Researcher: The target is the heme utilization carrier protein HutX from Pasteurellaceae: MHTLKQQIADYIAQNPLSITLEMAEHFQQPEGNILCALPEEFVRIFSAERAVEIMTEISEWGTFTTIIEKEGSIFEIKDRFPTGMVGRGYYNLNMKDNEGTLHGHLKLSNLAQIAFVSLPFRGKESYNIAFIANNGQTIFKVYLGRDEQRQLFPHQVEKFKQFI

The starting nanobody is: QVQLQESGGGLVQAGGSLRLSCTTSGFTSGIYALSWFRQAPGEEREFVGAIKTKDGITYYADSVKGRFTISRDNAKNTFYLQMNSLKTEDTAVYYCAALVLNRDEFTARWYWGQGTQVTVSS

The predicted pose of the binder on its target:
């Protein structure tokens, strides 16, 4: 009998075009459980207490693709990650500066973990930061952005790899 | 520089055998898994089989199980796909692909070869 981590590692080796949402369906697990069970070579896990630090940091990195998945529907925002302010138990996105298109309120008490993920997406080099809820579902993911030639921004990749 | 090169493709009659090679070079972090895929014209790329390098465990698609075998020669940095009892349905371009993990740089990448044609005639 193999652990979930071993099962995921085997799945990745057999399915180079797979993505973590497909693994969640295959293993019948919330996507956040898949992310936390990735082999350590693919993931760094951070405490939710660092969420404001992380969101503040990445707001300075430039354009991302932010992904929100709900019930099989996928919403993509291609813009900078906005700045925000803490208030009333939320991180309140884009309240002051009207930069970018993402506006909203992230309930901080529902965050369990944040995952920095280095895993190919549809076979292409890819990096994302996933915000995982207490119930194991992914609230949203922030994928490192790409230029007009679909190349990752080197400055984002450097900052991502160096984050501790 | 990381490179994968397939070789050994060609024309073979149904029922025959062929051995493909995937020669690897430039891998400093080592290969986590080596996989074989194939693609016939107008079709999606299909998984054929894989080997995990750490434990040597192999996996095969149902369509080739019992007929194809993956092996490795570490001294030559080469992986093989032995194809026996070939069928016309096995006609495709065959690709090797390597998943390479670099733990020090927090990087995971697939590398793909250019492909080698296998044609099985009746």
């Amino acid at each position: 009998m193999h652990t979930l981590k071993q099962q995921i590692a085997d799945y990745i080796a057999q399915n180079p075009l797979s993505i973590t949402l497909e693994m969640a369906e295959h293993f019948q697990q919330p996507e956040g459980n898949i992310l936390c069970a990735l082999p350590e070579e693919f993931v760094r896990i951070f405490s939710a207490e660092r969420a404001v630090e992380i969101m503040t940091e990445i707001s300075e990195w430039g354009t991302f693709t932010t992904i929100i998945e709900k019930e099989g529907s996928i919403f993509e925002i291609k813009d900078r990650f906005p700045t925000g302010m803490v208030g009333r138990g939320y991180y309140n996105l884009n309240m002051k500066d009207n930069e970018g298109t993402l506006h909203g309120h992230l309930k901080l008490s529902n965050l369990a973990q944040i995952a920095f993920v280095s895993l190919p997406f549809r076979g292409k080099e890819s990096y994302n930061i996933a915000f995982i809820a207490n119930n194991g579902q992914t609230i949203f993911k922030v994928y490192l952005g790409r230029d007009e030639q679909r190349q990752l921004f080197p400055h984002q990749v450097e900052k991502f790899k160096q984050f501790i | 520089q990381v490179q994968l090169q397939e070789s050994g493709g060609g024309l073979v009659q149904a029922g025959g055998s062929l051995r493909l090679s995937c020669t690897t070079s430039g891998f400093t972090s080592g290969i986590y898994a080596l996989s074989w895929f194939r693609q016939a014209p107008g079709e999606e790329r299909e998984f054929v089989g894989a080997i995990k390098t750490k434990d040597g465990i192999t996996y095969y698609a149902d369509s080739v199980k019992g007929r194809f075998t993956i092996s490795r020669d570490n001294a030559k940095n080469t992986f093989y796909l032995q194809m026996n009892s070939l069928k016309t349905e096995d006609t495709a371009v065959y690709y090797c692909a390597a998943l390479v993990l670099n733990r020090d740089e927090f990087t995971a990448r697939w590398y793909w070869g250019q492909g080698t044609q296998v044609t099985v005639s009746s």

Modeller: The structures and binding effects described here, however plausible, are computed rather than measured.

Researcher: Numbering sequentially along each chain, what does Tyr32Trp in the binder's CDR1 do?

Modeller: Predicted affinity rises sharply. Tyrosine only grazes the target's Ala9, whereas tryptophan rests against Ala9, Ile12, Ala13 and Phe42, so the larger ring probably covers this hydrophobic patch better. The binder's Lys52, Leu99 and Glu105 also gain contacts. This mutant becomes the baseline.

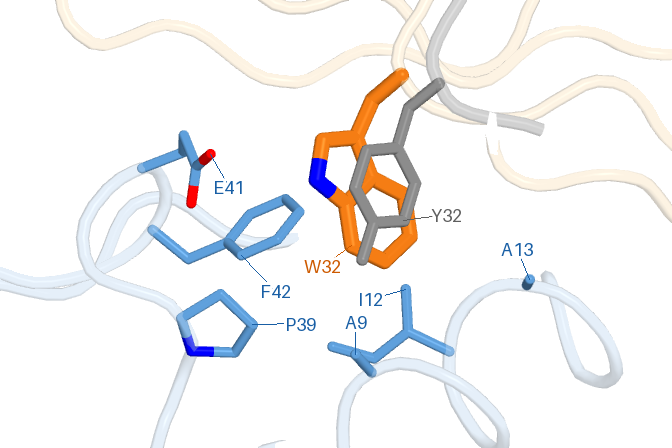
Tyr32Trp, with the old side chain gray, the new one orange, and target residues including Ala9, Ile12, Ala13 and Phe42 blue. Dashes in these pictures mark polar contacts in a single prediction; the text follows the consensus of the predictions, so the two can differ.

Researcher: And Trp110Leu in CDR3?

Modeller: It is predicted to bind better. Leucine keeps the contact with the target's Pro16 and trades Pro120 for Leu17. A smaller hydrophobic side chain may fit this loop better, although some contacts elsewhere disappear. The swap joins Trp32 in the baseline.

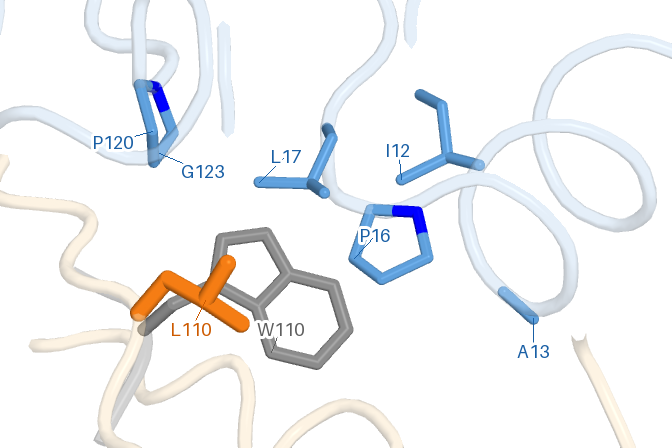
Trp110Leu beside target Pro16, Leu17 and Pro120.

Researcher: What about Arg109Asp, next door?

Modeller: Predicted affinity falls. Arginine forms a salt bridge with the target's Glu125, while aspartate puts a like charge beside it, probably causing repulsion. The binder's Phe106 also loses some of its packing. Arg109 stays.

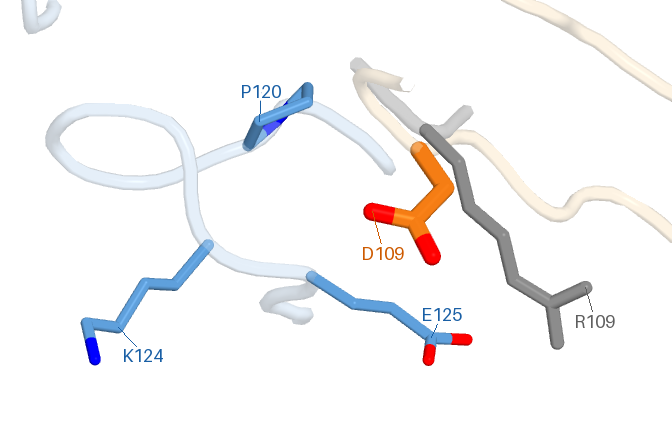
Arg109Asp near target Pro120, Lys124 and Glu125.

Researcher: How does Lys54Asn in CDR2 fare?

Modeller: Predicted affinity is essentially unchanged. Lysine only brushes the target's Glu41 and asparagine makes no lasting contact, so little seems to be at stake here. The baseline keeps lysine.

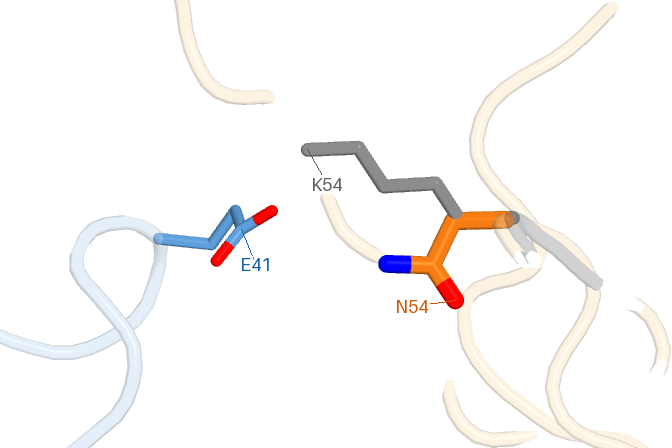
Lys54Asn with target Glu41.

Researcher: What happens with Ser35Lys in CDR1?

Modeller: This mutant is predicted to bind far more weakly. Serine scarcely reaches the target's Ala13 and Pro16. Lysine hydrogen-bonds to the backbone of Pro16 and Leu17 and pairs with Glu22, but the nanobody now docks differently. Perhaps the original arrangement has no room for such a long side chain. Ser35 stays.

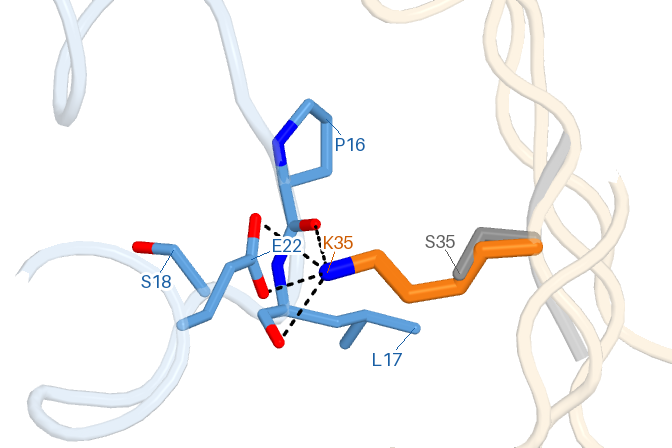
Ser35Lys near target Pro16, Leu17 and Glu22, with the old binder overlaid on the new pose.

Researcher: And Phe106Leu in CDR3?

Modeller: That is expected to reduce affinity. Phenylalanine nestles among the target's Phe42, Val43, Arg44, Phe116, Ser118 and Phe160. Leucine keeps most of this, including the backbone hydrogen bond to Ser118, but no longer packs against that serine. It probably fills this aromatic-rich site less well, and the baseline keeps Phe106.

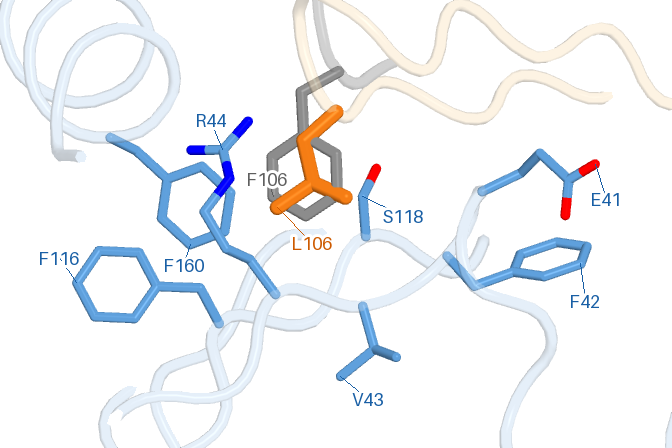
Phe106Leu among target Phe42, Phe116, Ser118 and Phe160.

Researcher: What does Glu105Trp do in the same loop?

Modeller: The predicted effect is strongly negative. Glutamate lies against the target's Lys161 and forms a salt bridge with it; tryptophan keeps only the packing. Either the lost charge or the added bulk could be responsible, and this mutant cannot separate them. Glu105 stays.

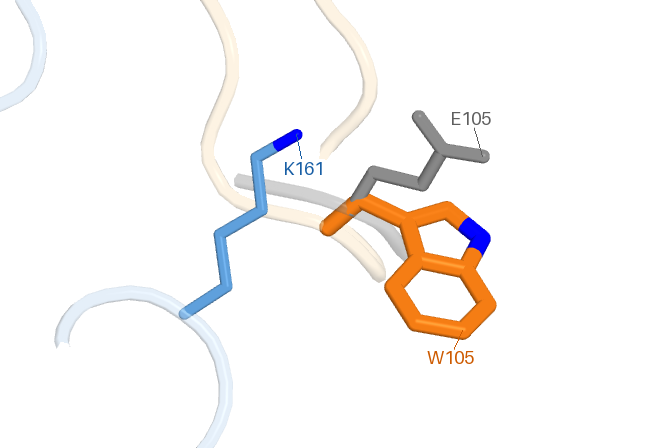
Glu105Trp beside target Lys161.

Researcher: How about Tyr59Lys in CDR2?

Modeller: Predicted affinity falls steeply. Tyrosine hydrogen-bonds to the target's Asp10 and lies along the helix at Asp10, Ala13 and Gln14. Lysine forms a salt bridge with Asp10 but leaves the rest, and the binder's Glu105 and Leu110 lose contacts too. A charge pair apparently cannot replace the ring's packing, so tyrosine remains.

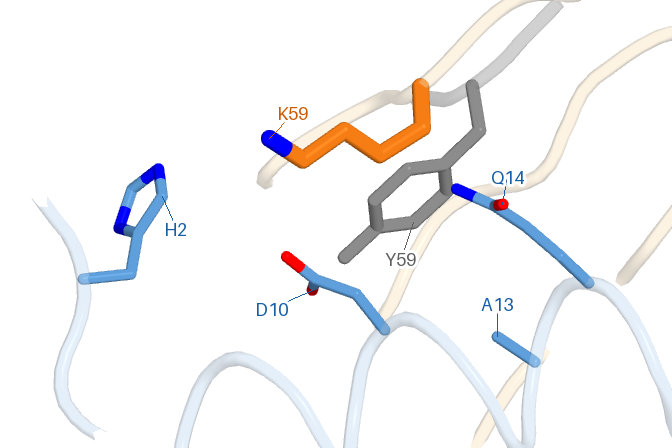
Tyr59Lys with target Asp10, Ala13 and Gln14.

Researcher: Back in CDR1, what about Trp32Val?

Modeller: It is predicted to bind much worse. Valine has no stable contact with the target, giving up Ala9, Ile12, Ala13 and Phe42, and the binder's Leu99 loses its packing as well. Together with the tyrosine comparison, this suggests that the position needs reach as well as hydrophobicity. Trp32 stays.

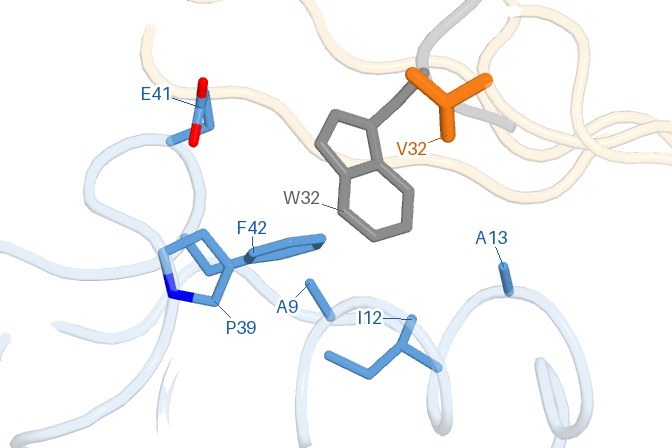
Trp32Val with target Ala9, Ile12, Ala13 and Phe42.

Researcher: And Leu101Thr in CDR3?

Modeller: The swap is expected to enhance affinity. Both side chains sit against the target's Glu41 and Phe42, and the binder's Glu105 loses its packing against target Lys161, so the contacts do not explain the gain. Thr101 enters the baseline.

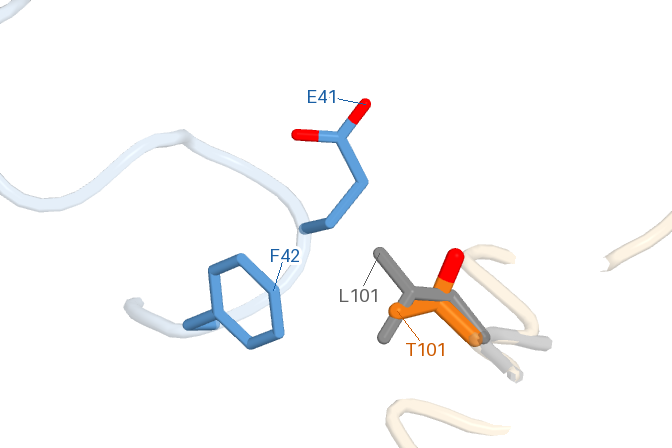
Leu101Thr beside target Glu41 and Phe42.

Researcher: What happens with Phe106Asp?

Modeller: This mutant is predicted to bind more weakly. Aspartate forms a salt bridge with the target's Arg44 and keeps the backbone bond to Ser118, but the hydrophobic contacts vanish. The binder's Ala108 also loses its own bond to Ser118. As with leucine, the site seems to prefer the ring, and Phe106 remains.

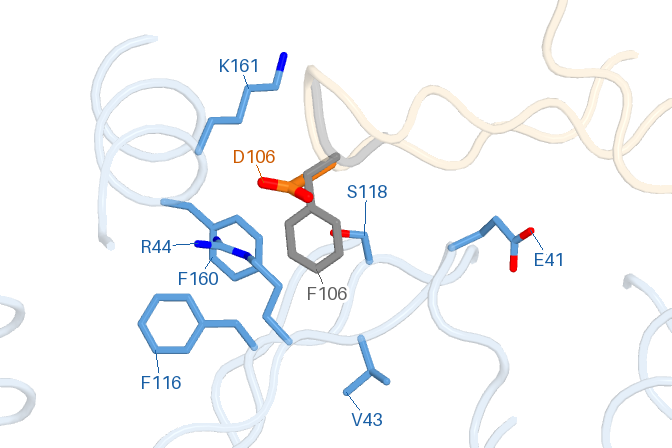
Phe106Asp among target Arg44, Phe116, Ser118 and Phe160.

Researcher: How does Glu105Gln fare?

Modeller: The predicted effect is about neutral. The salt bridge to the target's Lys161 gives way to a glancing contact. The charge therefore looks dispensable, which makes bulk the likelier problem with tryptophan here. The baseline keeps glutamate.

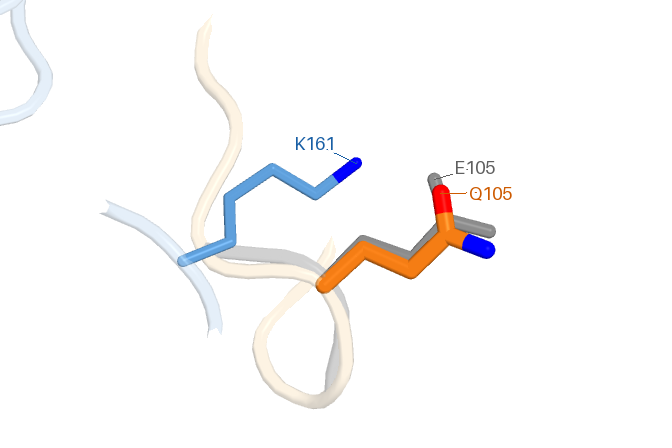
Glu105Gln beside target Lys161.

Researcher: What about Leu110Lys?

Modeller: Predicted affinity falls by a wide margin. Leucine touches the target's Pro16, Leu17 and Gly123, while lysine retains only Pro16, and the binder's Trp112 also parts from Leu17. A charge probably suits this nonpolar surface poorly. Leu110 stays.

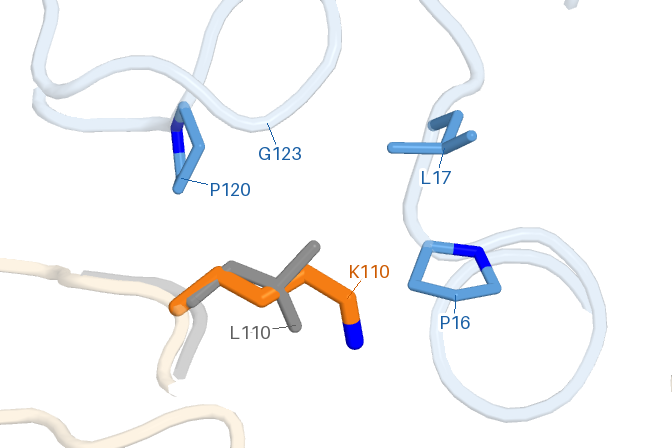
Leu110Lys near target Pro16, Leu17 and Gly123.

Researcher: And Thr101Val?

Modeller: It is predicted to bind about equally well. Valine has nearly the same shape and likewise meets the target's Glu41 and Phe42. That suggests threonine's advantage over leucine comes from its compact, branched form rather than its hydroxyl. Threonine is retained.

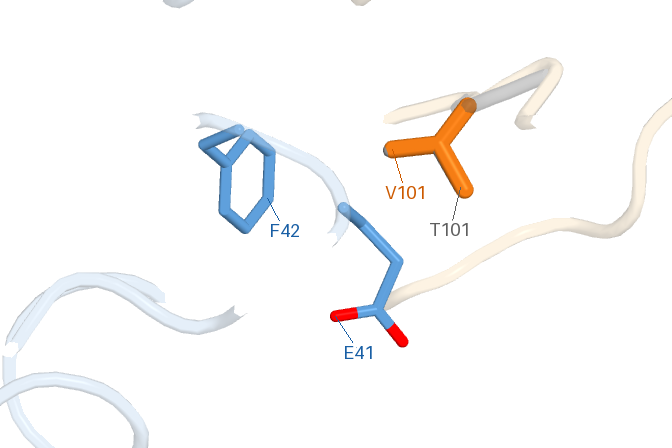
Thr101Val beside target Glu41 and Phe42.

Researcher: What does Thr101Lys do?

Modeller: The predicted effect is negative. Lysine hydrogen-bonds to the backbone of the target's Glu41 but loses Phe42, while the binder's Trp32 and Arg103 stop packing against Glu41. This again fits a preference for a short side chain, and the baseline is unchanged.

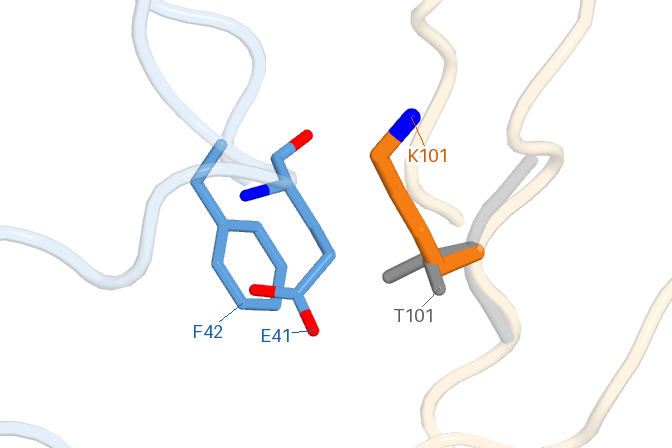
Thr101Lys with target Glu41 and Phe42.

Researcher: How about Tyr59His in CDR2?

Modeller: Predicted affinity holds roughly steady. Histidine keeps the hydrogen bond to the target's Asp10 and the packing against Asp10 and Gln14. It loses Ala13, which the binder's Ser35 and Ala50 pick up. Unlike lysine, another hydrogen-bonding ring seems to be an adequate substitute. Tyr59 stays.

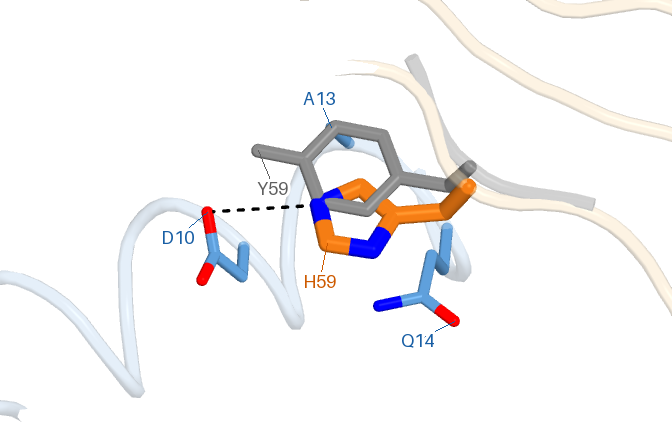
Tyr59His with target Asp10, Ala13 and Gln14.

Researcher: Which design comes out best overall?

Modeller: Tyr32Trp/Leu101Thr/Trp110Leu, which is predicted to bind far more tightly than the start, with a confidently modelled interface. Its sequence is: QVQLQESGGGLVQAGGSLRLSCTTSGFTSGIWALSWFRQAPGEEREFVGAIKTKDGITYYADSVKGRFTISRDNAKNTFYLQMNSLKTEDTAVYYCAALVTNRDEFTARLYWGQGTQVTVSS

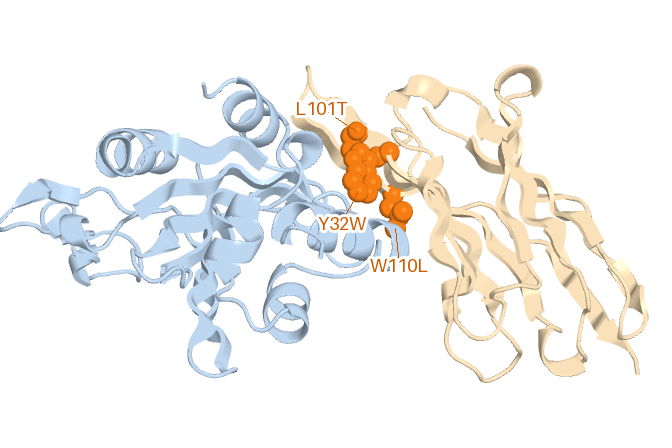
The whole final complex, target pale blue and binder pale orange, with the side chains of Tyr32Trp/Leu101Thr/Trp110Leu as orange spheres.

Researcher: So what does this target want from a binder?

Modeller: The predictions favor well-fitted, largely hydrophobic packing. On the binder, that means tryptophan at 32 to span the target's Ala9 to Ala13 stretch and Phe42, phenylalanine at 106 for the site around Phe116 and Phe160, and leucine at 110 against Pro16 and Leu17. They also favor a hydrogen-bonding ring, tyrosine or histidine, at 59, a compact threonine or valine at 101, and arginine at 109 opposite the target's Glu125. Asparagine at 54 and glutamine at 105 are tolerated.

They disfavor a short side chain at 32, lysine at 35 or 110, tryptophan at 105 and a negative charge at 109. They also argue against giving up packing for a new polar bond, a trade that lowers predicted affinity at binder positions 59, 101 and 106.